The target is the FKBP-type PPIase domain of trigger factor from Rhodopseudomonas palustris.

Target sequence: GDRVTVSFKGTIDGVAFDGGTGEDIPVVIGSASFIPGFEDQLVGIAVGETRTIKVTFPANYASETLAGKPAEFETTATKLEAPQET

Starting minibinder sequence: SLAFRRIMKKYEEKAREIFERLKNYEISDREFMREKERLEREIPEELRRNLGIEDAEVRLYFFFDKNGKIEAIVDIRPRQ

Computed backbone of the complex, before any changes:
Amino acid sequence: GDRVTVSFKGTIDGVAFDGGTGEDIPVVIGSASFIPGFEDQLVGIAVGETRTIKVTFPANYASETLAGKPAEFETTATKLEAPQET
Amino acid sequence: SLAFRRIMKKYEEKAREIFERLKNYEISDREFMREKERLEREIPEELRRNLGIEDAEVRLYFFFDKNGKIEAIVDIRPRQ
Repeated sequence: GDRVTVSFKGTIDGVAFDGGTGEDIPVVIGSASFIPGFEDQLVGIAVGETRTIKVTFPANYASETLAGKPAEFETTATKLEAPQET
Repeated sequence: SLAFRRIMKKYEEKAREIFERLKNYEISDREFMREKERLEREIPEELRRNLGIEDAEVRLYFFFDKNGKIEAIVDIRPRQ
């Protein structure tokens, strides 16, 4: 599990939504800490590369406005790090 | 129910705390994953004990509010 630091902007049907934007967010690959499919699509990303990541929020997601919705995240890797030990 | 919401809020706060420590390099990536898994095991136990909810599987996801502050989302699924 490498750590990938990303900035992202999410949309549902082309419309940005609350909580869909993050800057300088650490993602530990393999931790399953983000919506299913998000981390997998970061594999192999290079610093400065932008990807459109497509996920669907789980149907039982706590946010009723997001649950079950397909979303796209324009995601840029800003840093790549080996696993952090301390 | 108020008891359900209180449990969710408790664990959302705990999850937010470990993510902030990860972001600030205060815990290792491995420690973060262990703590996340620990919380994911505790929530079903509390749901069963306090509310009689059986066979729940829990995943914690991290997300951000409108101000960019980290939020934790508790995802509860029936066991299959």

All structures and binding outcomes here are computational estimates, and none has been measured.

Against the starting design, the F64Y/D75A variant roughly ties on predicted affinity. On the binder's first strand, F64 rests against target F8, I25 and F34, whereas the more polar tyrosine keeps only I25. On the second strand, alanine gives up D75's hydrogen bond to target N60. The contacts do not explain why these losses cost so little. The starting design remains the current lead.

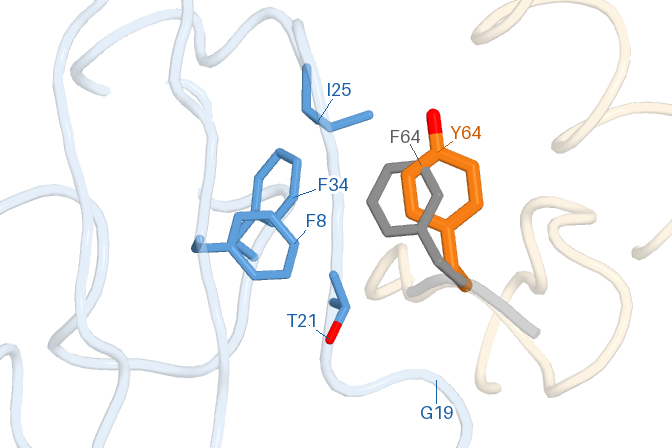
F64Y near target F8, I25 and F34, with the old side chain gray, the new one orange and target residues blue. Only one of the repeated predictions is pictured each time, with dashes for its possible hydrogen bonds; the text follows the consensus of the predictions, so the two can differ.

The substitution pair S28N/K36Y is predicted to underperform the current lead. Binder loop residue S28 contacts target E85, while K36, in the second helix, lies against target S33 and hydrogen-bonds to the backbone of target A32. The variant cannot be placed reliably, so the cause is unclear.

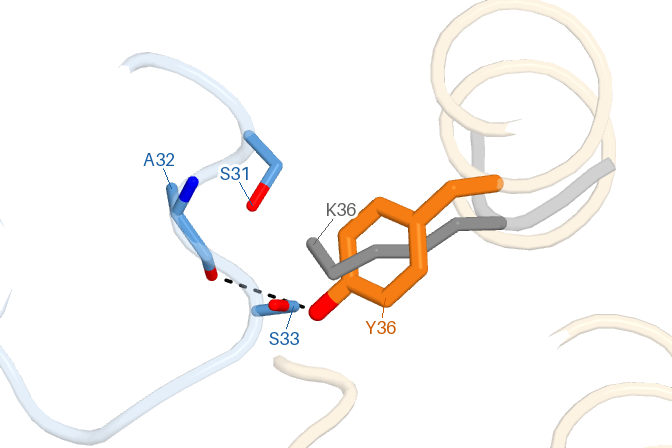
K36Y beside target S31, A32 and S33.

S28Y with Y61L appears to impair modelled binding. Binder Y61, on the first strand, normally meets a hydrophobic patch of target F34, I35, P36 and P58. Leucine might cover less of it, or tyrosine might fit poorly beside target E85, but no dependable structure separates these possibilities.

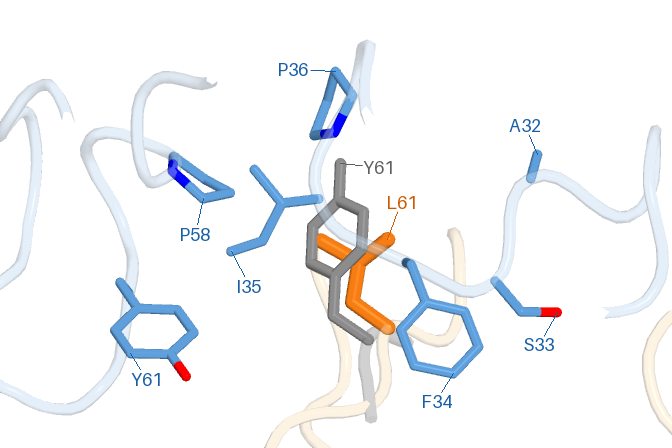
Binder Y61L near target F34, I35, P36 and P58.

Consider F63M with I73V. The pair helps predicted binding and is carried forward. On the first strand, binder M63 keeps target G19 and L66 but loses F17 and F57. On the second, V73 keeps target Y61 but loses A62. Binder K66 also leaves target D18. Fewer contacts do not explain a gain, though flexible methionine and smaller valine may let the strands settle more comfortably.

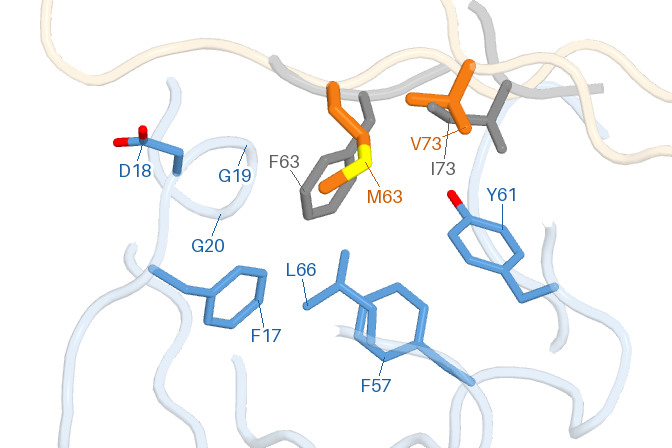
F63M and I73V among target F17, G19, F57, Y61 and L66.

For L22Y, K36F and M63A together, computed binding worsens greatly, and no trustworthy complex emerges. In the current lead, first-helix L22 nestles against target R3, P26 and V28, where tyrosine may be too bulky. Phenylalanine cannot supply K36's side-chain hydrogen bond, and alanine removes most of M63's packing surface, so any of the three could contribute.

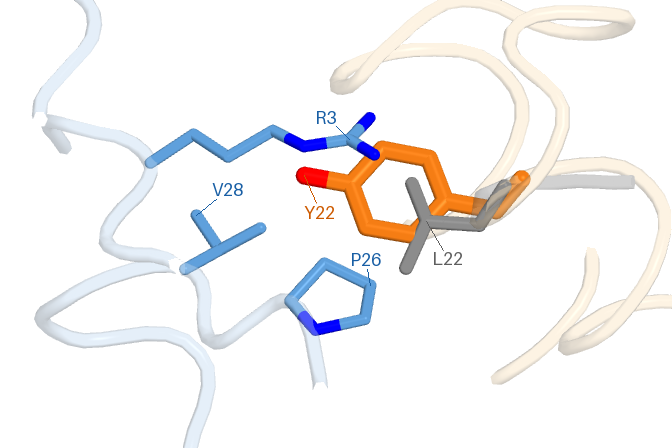
L22Y beside target R3, P26 and V28.

Against the current lead, the D29Y/F64A/D75E variant loses heavily on predicted affinity. Binder D29, in the second helix, forms a salt bridge with target R3 and hydrogen bonds with the backbone of target Q84. Tyrosine removes that charge, alanine strips away F64's ring, and glutamate lengthens a side chain that bonds to the backbone of target A62. The new geometry is too uncertain to assign blame.

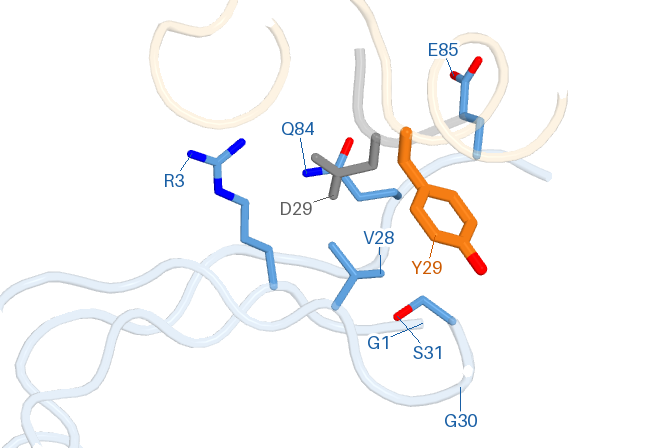
D29Y near target R3, V28 and Q84.

The substitution pair Y61L/D65S roughly matches the current lead in predicted binding and is not retained. Binder L61 keeps target Y61 but loses F34, I35 and P36, and binder F32 leaves target S33. On the first strand, S65 gains a backbone hydrogen bond to target G19, which D65 only grazes. That bond may compensate, or the aromatic ring may be dispensable.

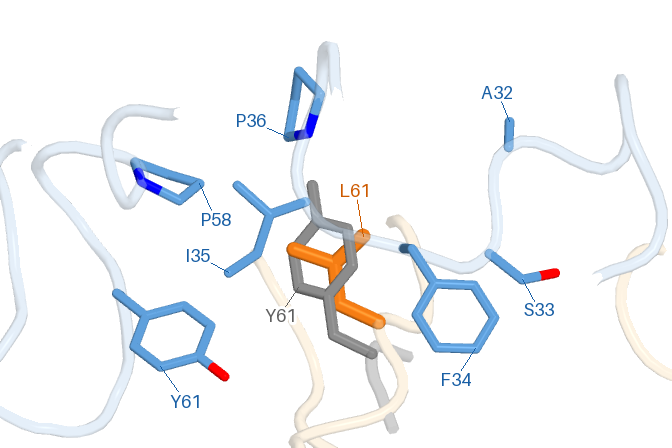
Binder Y61L with target F34, I35, P36 and Y61.

L22Y with K23Y appears to impair modelled binding severely. Both original first-helix residues lean on target P26, and adjacent tyrosines may crowd that surface, although the variant yields no reliable arrangement to check.

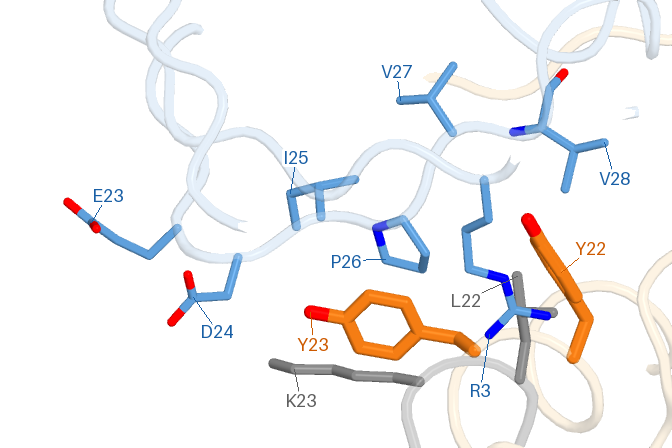
L22Y and K23Y around target R3, P26 and V28.

Take M33V with K36H. The pair helps predicted binding and joins the current lead. These second-helix positions still touch target S31 and S33, respectively. Histidine loses the hydrogen bond to the backbone of target A32, but binder R59 now supplies one. Binder M63 also reaches target F57, and binder F64 gains a backbone hydrogen bond to target T21. The shorter side chains may allow the first strand to seat better.

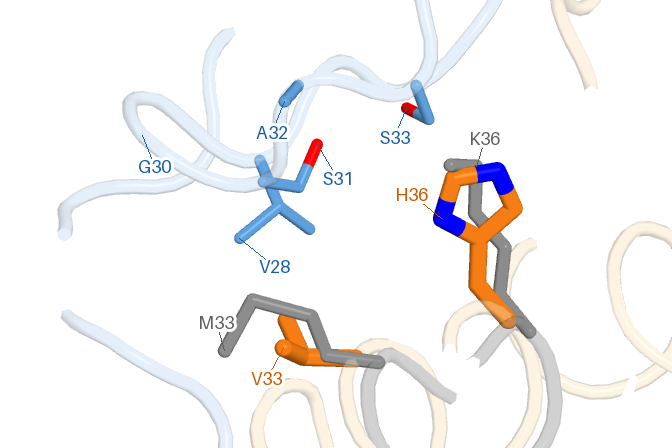
M33V and K36H beside target S31, A32 and S33.

With D29A and I76V, computed binding worsens sharply. Binder A29 retains only target V28, losing the R3 salt bridge, the Q84 hydrogen bonds and contact with P83. Binder F19, S28 and R59 also lose contacts. Second-strand position 76 has no consistent partner before or after, which points to D29A as the likelier cause.

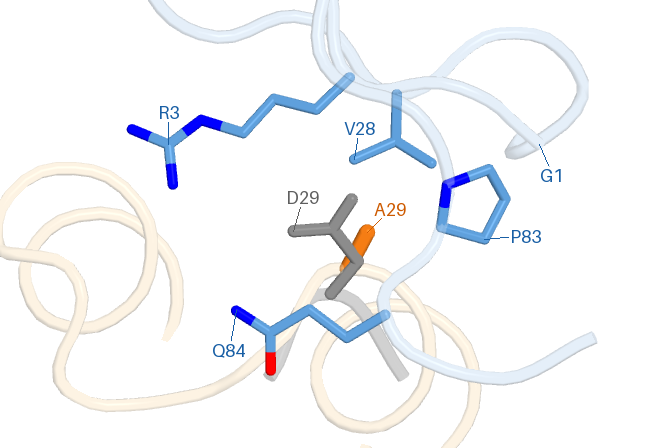
D29A near target R3, V28, P83 and Q84.

Against the current lead, the Y25K/M63A variant falls far behind on predicted affinity. Binder loop residue Y25 lies against target R3, E81 and Q84 and hydrogen-bonds to target K79 and E81. Lysine would remove the ring and bring positive charge near two basic residues. Alanine would probably not reach M63's partners, target G19, F57 and Y61. Without a credible model of the complex, both explanations remain tentative.

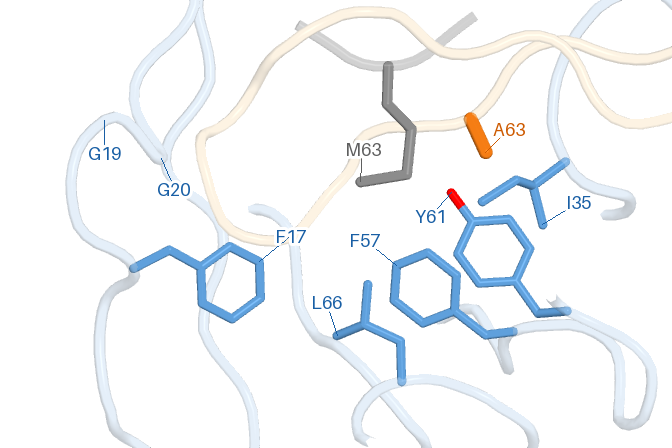
M63A among target G19, F57 and Y61.

The substitution set D29A/L60I/R77M is predicted to underperform the current lead by a wide margin. Alanine again loses the bonds to target R3 and Q84, and binder Y25 and S28 lose target Q84 and E85, respectively. Binder strand positions 60 and 77 make marginal contact at most, so the repeated loss strengthens the case for D29.

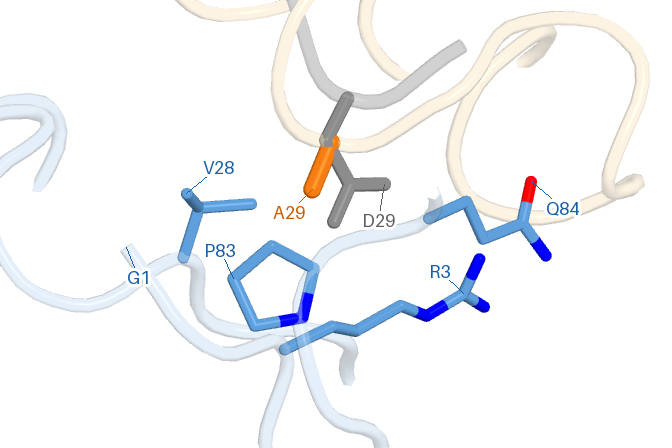
D29A with target G1, R3, V28 and Q84.

L22I with F32W appears to impair modelled binding. In the second helix, W32 adds contact with target V28 and a hydrogen bond to target S33. However, binder I22 keeps only target R3, losing P26 and V28, and the hydrogen bonds to target A32 and T21 disappear. Isoleucine's branching near the backbone or tryptophan's bulk may disturb the wider fit.

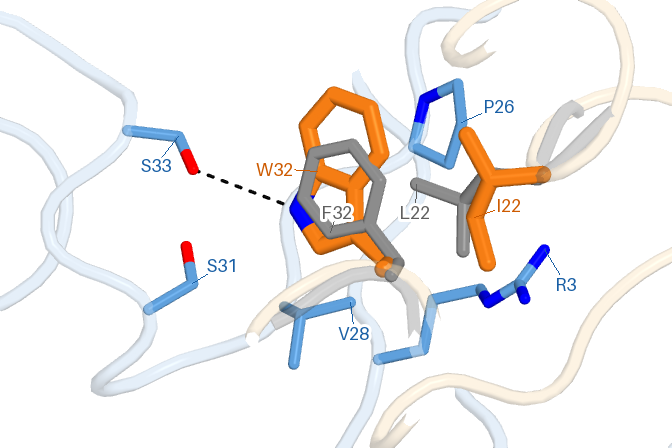
L22I and F32W near target R3, P26, V28 and S33.

Consider K23R, V74I and D75N. Together they help predicted binding and are carried forward. Binder R23 still rests on target P26, and position 74 remains peripheral. Binder N75 keeps a hydrogen bond to target N60, adds bonds to the backbones of target N60 and A62, and touches target Y61. Unlike aspartate, an amide can both donate and accept hydrogen bonds, a plausible advantage that this variant does not isolate.

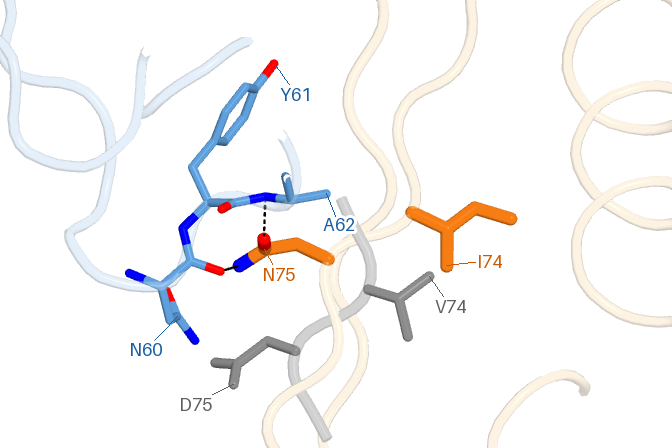
V74I and D75N beside target N60, Y61 and A62.

For E20N with R77M, computed binding improves, and the variant becomes the current lead. On the second strand, M77 settles against target N60, which arginine only brushes, so an uncharged chain may suit this edge. First-helix position 20 has no persistent contact in either form, though an indirect effect remains possible.

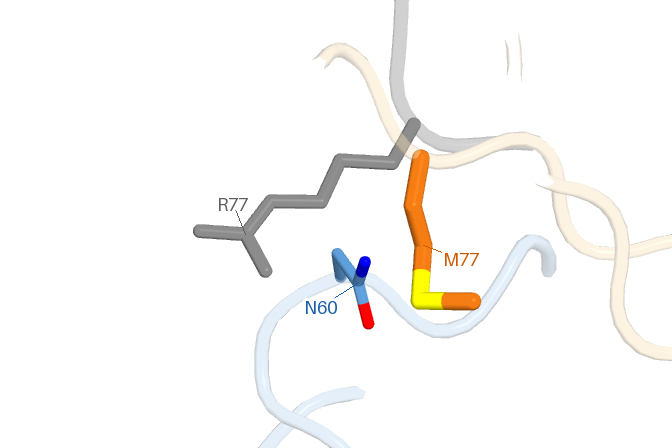
R77M beside target N60.

Against the current lead, the N75D/M77R variant loses heavily on predicted affinity. Binder D75 still touches target N60 but lacks asparagine's hydrogen bonds and its contact with target Y61, while R77 merely skims target P58 and N60. Restoring both starting residues supports the value of N75 and M77 as a pair, without separating their contributions.

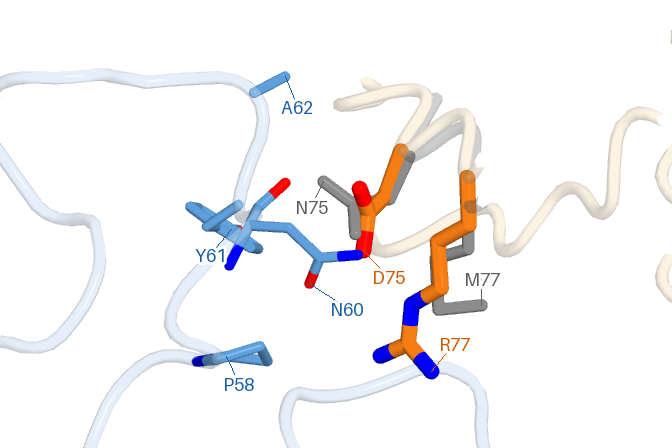
N75D and M77R near target P58, N60, Y61 and A62.

The substitution set R23F/S28N/F64L is predicted to underperform the current lead. Binder F23 keeps target P26, and L64 still meets target F8 and I25, adding G22 but losing the backbone hydrogen bond to G19. Binder N28 leaves target E85, while nearby Y25 and D29 each lose an interaction with target Q84. A disturbed loop or strand may outweigh the packing gained elsewhere.

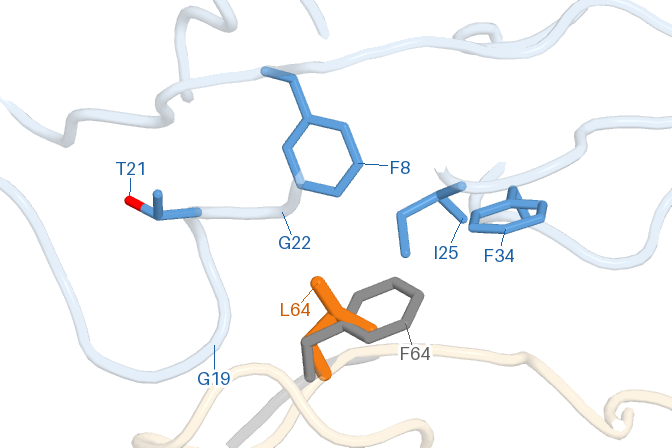
F64L among target F8, G19, G22 and I25.

The best design overall carries E20N, K23R, M33V, K36H, F63M, I73V, V74I, D75N and R77M, and is predicted to bind far better than the start.

Final sequence: SLAFRRIMKKYEEKAREIFNRLRNYEISDREFVREHERLEREIPEELRRNLGIEDAEVRLYFMFDKNGKIEAVINIMPRQ

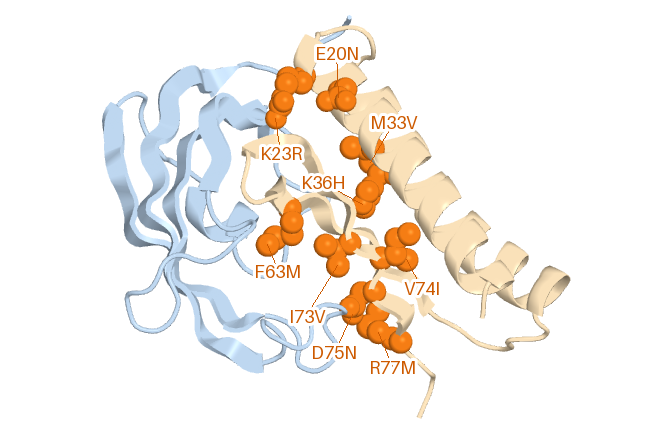
The final complex, with the target pale blue, the binder pale orange and side chains that differ from the start as orange spheres.

The predictions favor a binder that surrounds target R3 with aspartate at position 29, leucine at 22 and tyrosine at 25, and keeps serine at 28 beside target E85. Every variant altering one of these fares worse, although always alongside other substitutions. Along the binder's first strand, they favor backbone hydrogen bonds to target S33 and G19, with hydrophobic side chains at 63 and 64. Binder Y61 covers a hydrophobic patch but seems more replaceable.

Elsewhere, the models prefer moderate size, as in binder M63 with V73 and V33 with H36, and the uncharged pair N75 and M77 beside target N60. They argue against removing the charge at binder position 29, adding aromatic bulk at 22 and 23, or trimming 63 or 64 to alanine.